User: The target is a peptidyl-prolyl cis-trans isomerase from Cytophagales.

Target sequence: MIAEKNKVITISYRLLADDGESGMEFYEEVTSEQPFAFLFGQQYILPKLEEAIAGKEAGETFSVFIDFENGYGDYLEERRVIIPKANFKEEGKKNKDVLRVGNVIPMKDDQGNQMRGEIIKVDYMGVHMDFNPPLAGYDLQFDGKIESIREATSEEIEHGHAHGPGGHQH

Starting minibinder: MTEIEKAKKILKDYLFESNLLTPPTVYKKLSNGPEEVRDALDIVIEEGFKEGKPPFDIFLELYFGIKVN

Backbone model:
């Protein structure tokens, strides 16, 4: 049984990321104890990662380098904004450390859409926030293993996602 | 609020305190959540599937607030 369309794939992996300056550094891990399950061919993962997994069997390992163009894309300077410190006055009363560099702040736009900004620095101009997605501009290295492959049920195919064991009734 | 709007709110509230995630690990976190979160996830993914919006784009919008053309 191979990784292909209409299969539910379960993987574990370690992700390293490189911003072009620091070299590859650890970013995240999905362990074999709680692996990632997904319906193949439905864009749950990066296309280049899915390509590296395609046609492999359970128990096989994979190793793939993905440049930033094929990863999470370009870093966009227009997604960096400066927000007045006064806008954080109420949060600052609750958490004196709210403006710490590196803090990721959940925020809402005027339409109520949630977004996340990382604090890059705080200076005379205000709070410099970065609303790029994580790993924008980063080259990626995935090293992992296919933990299992199974046929997707007709219900999973119809609904477009994998169901856990507790979510299936017959 | 519509059923889909309620479902998205449930997912966003569950993710509010999360560390920075990637779209695949957003999905992983939601799929391992309590029943209410998993039910909301099913609603959001199914609606996206009917509209031809892939899961990666759904979670990019839901968690990061990035619109995909």

The structures and binding outcomes here are all predictions, with no experimental measurements behind them.

What does L60M do in the binder's fourth helix?

Advisor: It ranks about level with the parent sequence. L60 only grazes target P133, while the flexible methionine settles against it. That extra nonpolar contact brings no clear gain, so leucine stays.

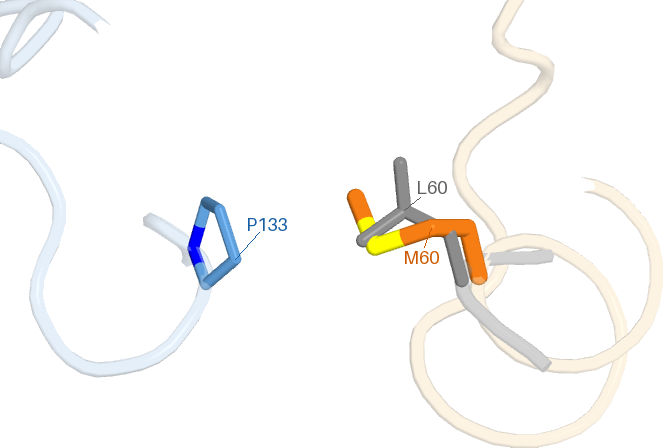
L60M beside target P133, with the old side chain in gray, the new one in orange and the target in blue. The close-ups each come from a single predicted structure, whose polar contacts are dashed; only those that persist from model to model count as bonds in the text.

User: What about Y63E, in the same helix?

Advisor: Predicted affinity is essentially unchanged. Tyrosine lies against target R116, and glutamate forms a salt bridge with it instead. Elsewhere, binder T22 gains a hydrogen bond to target E28 and binder F59 meets target Y44, but binder K12 leaves target Q114. The arginine seems to accept either an aromatic or an acidic partner. Y63 remains.

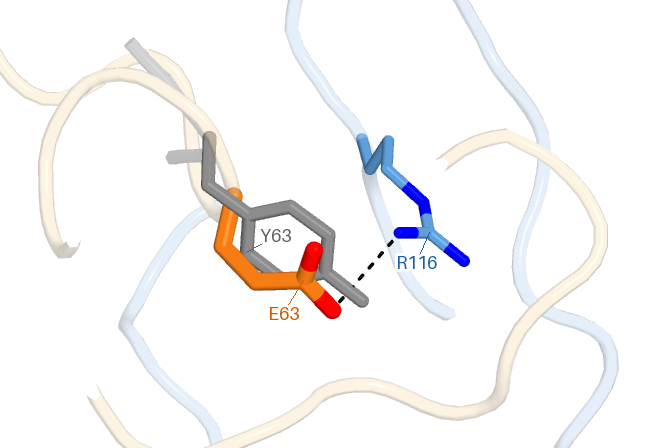
Y63E with target R116.

User: And L21Q/P23D, where a loop enters the second helix?

Advisor: This variant scores far below the parent sequence and is dropped. Originally, L21 brushes target P134 and P23 rests on target Y72. The variant cannot be placed reliably on the target, so its contacts are unknown. Polar side chains may suit these ring-lined surfaces poorly, but neither mutation can be blamed individually.

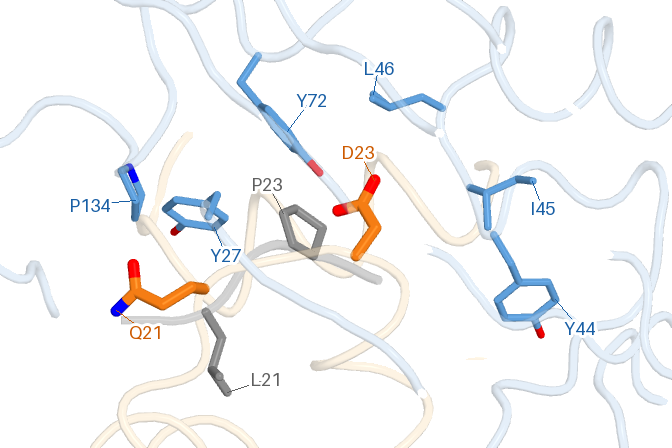
L21Q/P23D, with target residues including Y27, Y72 and P134.

User: How does P54S fare, just before the fourth helix?

Advisor: It ranks higher and becomes the parent sequence. Serine touches target Q43, as proline does. The differences lie elsewhere: binder P55 gains target Q42 and Q43, and binder P24 reaches target Y72. A less rigid loop may let the binder settle differently, though the serine's own contact does not explain the gain.

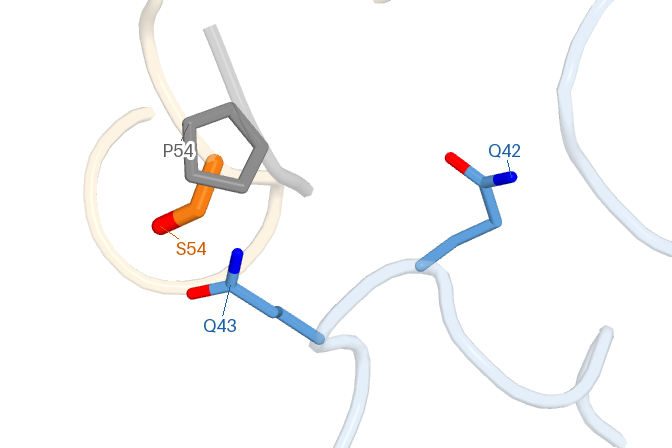
P54S near target Q42 and Q43.

User: What happens with F16L/G65Y?

Advisor: The pair is predicted to diminish binding and is not kept. In the first helix, F16 lies against target P106, whereas leucine loses that contact and only skims target R116. After the fourth helix, G65 lightly touches target Q114 and M115; tyrosine presses against both and hydrogen-bonds to target N113. Losing the aromatic ring on proline could outweigh those additions, or the tyrosine itself could be unfavorable.

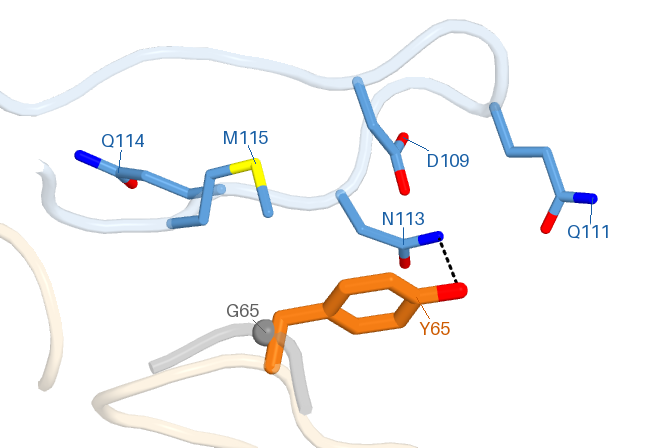
G65Y among target residues including N113, Q114 and M115.

User: What does P24M do in the second helix?

Advisor: Predicted affinity increases, making this the new parent sequence. Proline contacts target F36 and Y72. Methionine gives up Y72 but keeps F36 and extends to target Y13, I45 and L49, while binder L21 picks up target Y27. A long, flexible, nonpolar side chain probably fills this hydrophobic pocket better than the compact proline ring.

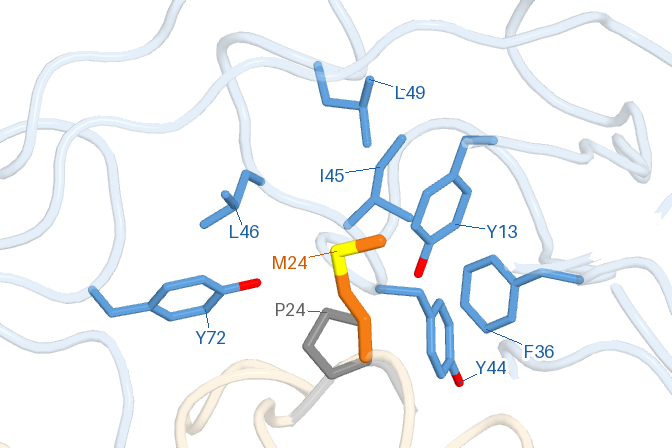
P24M with target residues including Y13, F36, I45 and L49.

User: And K12E/S54P, which changes the first helix and restores the loop proline?

Advisor: This is expected to be a stronger binder, and it takes over as the parent sequence. Where K12 leans on target Q114, E12 makes a hydrogen bond with it involving the backbone. Position 54 touches target Q43 either way. Binder T22 and T25 gain hydrogen bonds to target E28, and binder F56 gains target I45, although binder P55 loses target Q42. The added hydrogen bonds may help, but credit cannot be divided between the mutations. Serine at 54 is evidently dispensable in this combination.

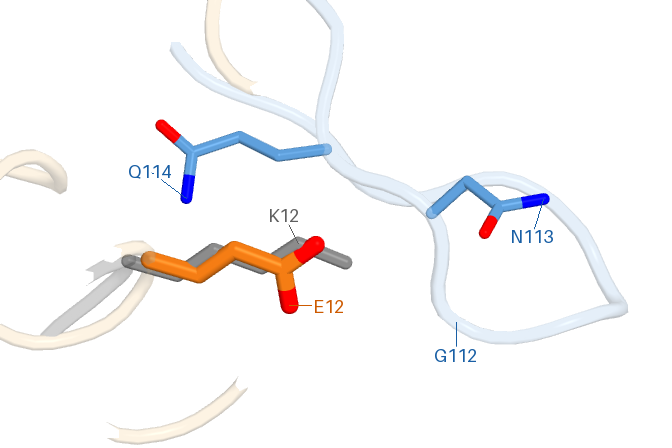
K12E beside target G112, N113 and Q114.

User: What about E47D, in the third helix?

Advisor: It scores on a par with the parent sequence, which stands. Neither acid has a lasting contact with the target, and shortening the side chain preserves its charge. A backbone hydrogen bond appears between binder S18 and target R116 without noticeable benefit.

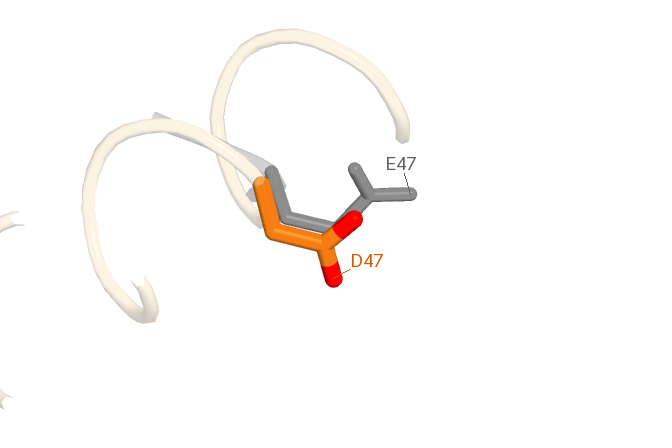
E47D, with no target residue close enough to draw.

User: How does F56R/L60F do, in the fourth helix?

Advisor: There is little change in predicted affinity, so the pair is not adopted. Arginine preserves the bond between the backbones of binder 56 and target Q43, along with the contact with target L46. It trades target I45 and Y72 for P47. Meanwhile F60 reaches target Y72 and P133, where L60 has no persistent contact, and binder F59 and F64 gain target Y44 and P133, respectively. The new ring may cover what the old one leaves exposed.

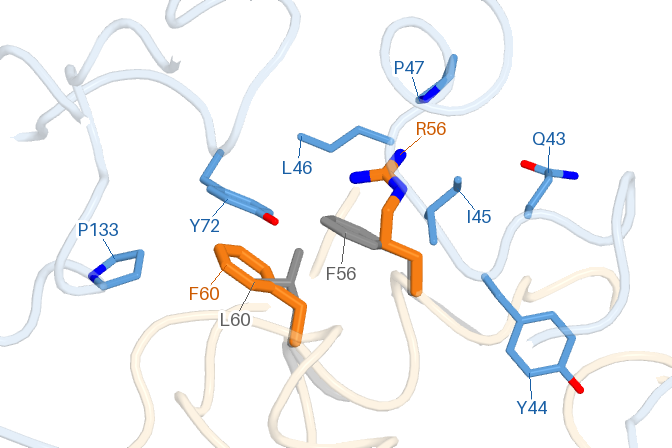
F56R/L60F with target residues including Q43, L46, P47, Y72 and P133.

User: And F56R alone?

Advisor: It ranks lower, so F56 stays. The arginine is only loosely in touch with target Q43 and L46, losing the backbone hydrogen bond and phenylalanine's fit against target I45, L46 and Y72. A charged side chain seems a poor replacement on this hydrophobic patch. The comparison suggests that L60F compensates in the double mutant.

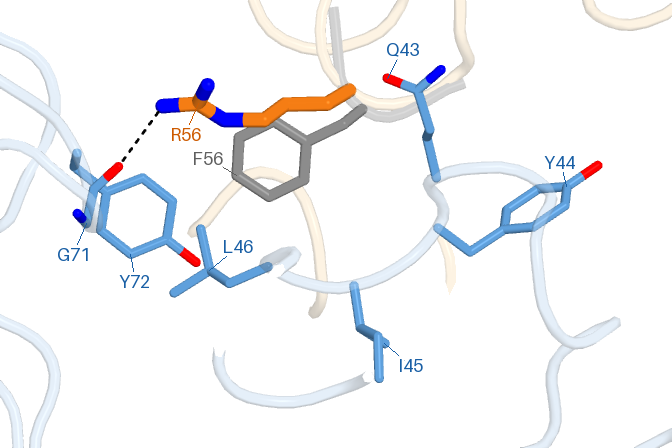
F56R near target residues including Q43, I45, L46 and Y72.

User: What does G48A do in the third helix?

Advisor: Predicted affinity decreases, and glycine is retained. Neither residue holds a contact with the target, so the interface offers no explanation. Alanine usually favors helices, but its methyl group might crowd the binder's own core here.

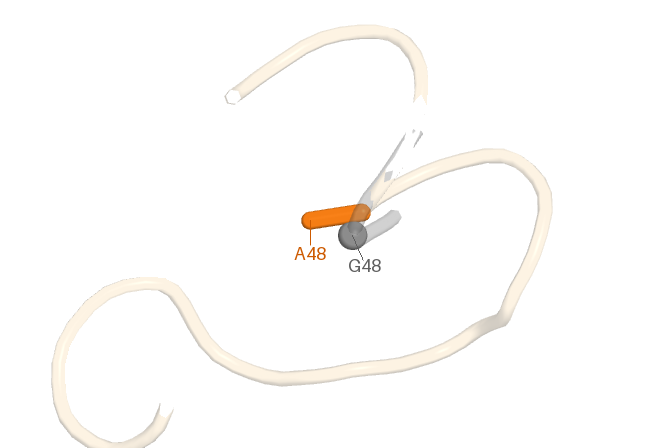
G48A, with no target residue near enough to show.

User: What about E12T/F16V, both in the first helix?

Advisor: The variant is expected to be a weaker binder and is set aside. T12 loses the hydrogen bond to target Q114. V16 still touches target P106 but lacks the backbone hydrogen bond that F16 makes with target R116. The following loop also shifts: binder L20 gains target V104 and P134, binder L21 loses target Y27 and P134, and binder T22 loses its bond to target E28. Both new residues branch near the backbone, which helices tend to disfavor, so either could contribute.

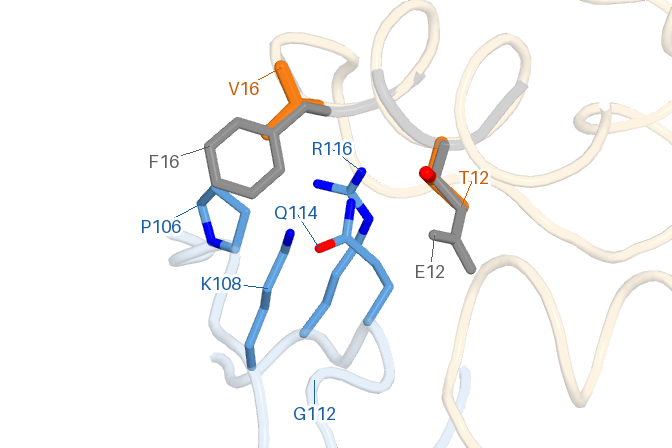
E12T/F16V with target residues including P106, Q114 and R116.

User: And D39H/G65E?

Advisor: It ranks far lower and is discarded. In the third helix, D39 has only a glancing contact with target H168, which histidine does not maintain. E65 lies along target N113, Q114 and M115, but loses glycine's backbone hydrogen bond to Q114 and brings its negative charge close to target D109. The loop around binder L21 shifts as in the previous variant. Charge repulsion and the lost bond are plausible causes, though D39H may share the blame.

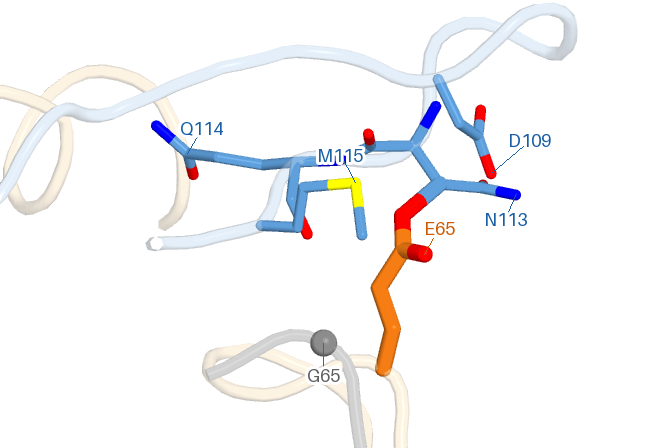
G65E beside target D109, N113, Q114 and M115.

User: How does N19T fare, in the loop after the first helix?

Advisor: Its rank hardly moves, and the parent sequence is unchanged. The faint contact between asparagine and target V104 disappears, as does the bond from binder E12 to target Q114. Neither seems essential on its own.

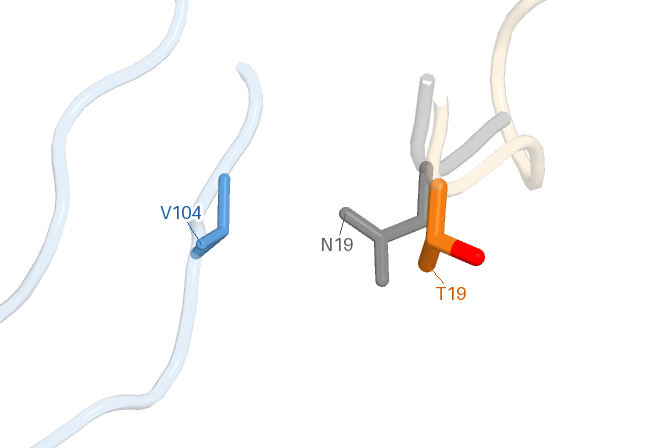
N19T near target V104.

User: What about F64D, at the end of the fourth helix?

Advisor: This mutation is predicted to diminish binding, so F64 remains. Phenylalanine rests against target P134, while aspartate sits against P133 instead. Binder E12 also loses its bond to target Q114, and binder L21 loses target Y27 and P134. Proline rings offer a carboxylate no hydrogen-bond donor, which probably makes the aromatic side chain a better match.

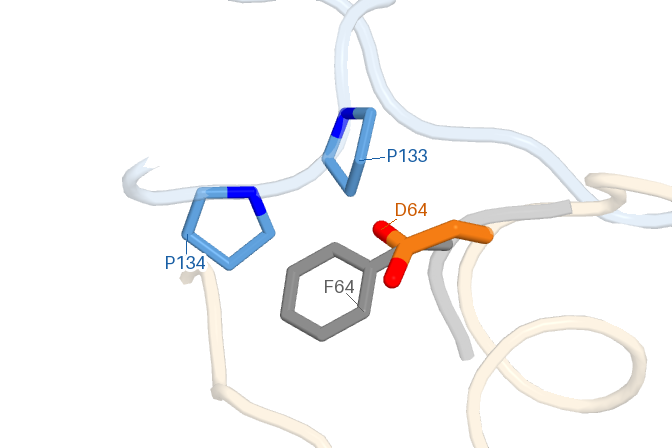
F64D with target P133 and P134.

User: And F16T alone?

Advisor: It scores below the parent sequence and is rejected. Threonine keeps neither the contact with target P106 nor the backbone bond to target R116. Binder L20 moves against target V104, R116 and P134, while binder E12 and L21 lose their holds. This isolates a cost of replacing F16, consistent with the leucine and valine variants: the large ring seems to help seat the first helix.

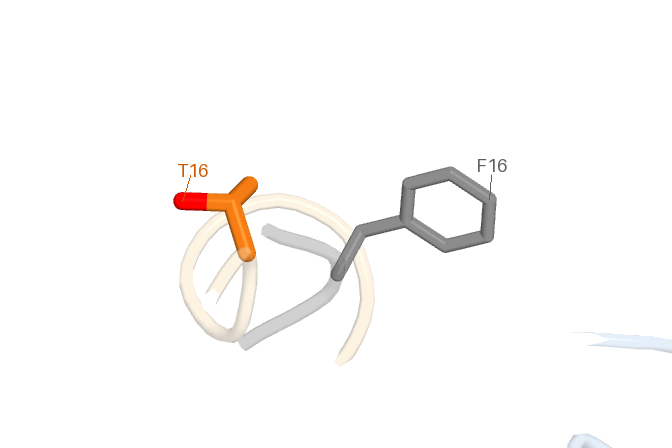
F16T, with the old binder overlaid on the new pose and no target residue close enough to draw.

User: What does L60F do alone?

Advisor: Predicted affinity stays about the same, and leucine is kept. F60 gains target P133, as does binder F64, but it does not engage target Y72 as it does alongside R56. The extra ring appears useful only when F56 is missing.

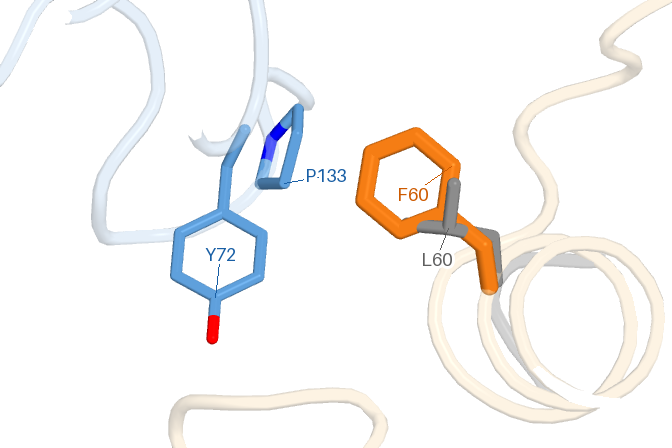
L60F near target Y72 and P133.

User: Which design is best overall, and what does this target want from a binder?

Advisor: The best is the starting binder with K12E/P24M, position 54 having returned to proline. It ranks far higher than the start, and its interface is predicted with confidence.

Final sequence: MTEIEKAKKILEDYLFESNLLTPMTVYKKLSNGPEEVRDALDIVIEEGFKEGKPPFDIFLELYFGIKVN

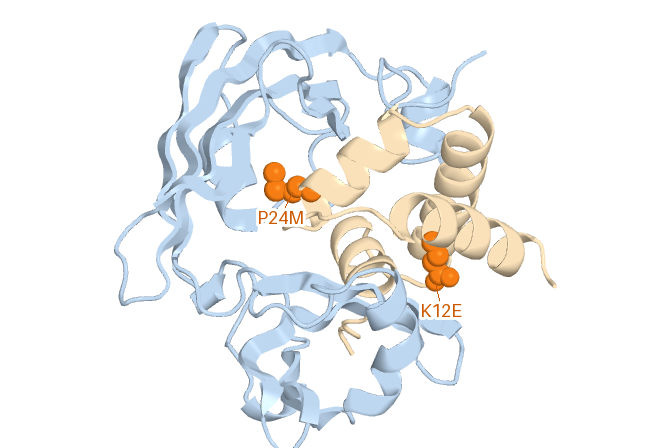
The final complex, with the target in pale blue, the binder in pale orange and side chains that differ from the start as orange spheres.

The predictions favor a long nonpolar side chain at binder 24, where methionine fills the pocket of target Y13, F36, I45, L49 and F142. They also favor aromatic rings at binder 16 against target P106, at 56 against target I45, L46 and Y72, and at 64 against target P134. Binder L21 and P23 are best left nonpolar, though the evidence covers them only as a pair.

Around these anchors, the modelled interface uses hydrogen bonds from binder T22 and T25 to target E28, and backbone bonds to target Q43, Q114 and R116. Glutamate at binder 12 is favored only as part of a double mutation. Binder Y27, K28, D42 and E46 also contact the target, but no variant probes them. Positions 19, 47, 60 and 63 tolerate the substitutions tried.

The predictions argue against shrinking F16, putting a charge at 64 or at 56 without a compensating ring, and replacing G48 with alanine. Glycine also looks safest at 65, especially compared with an acid near target D109, although that position is never changed alone.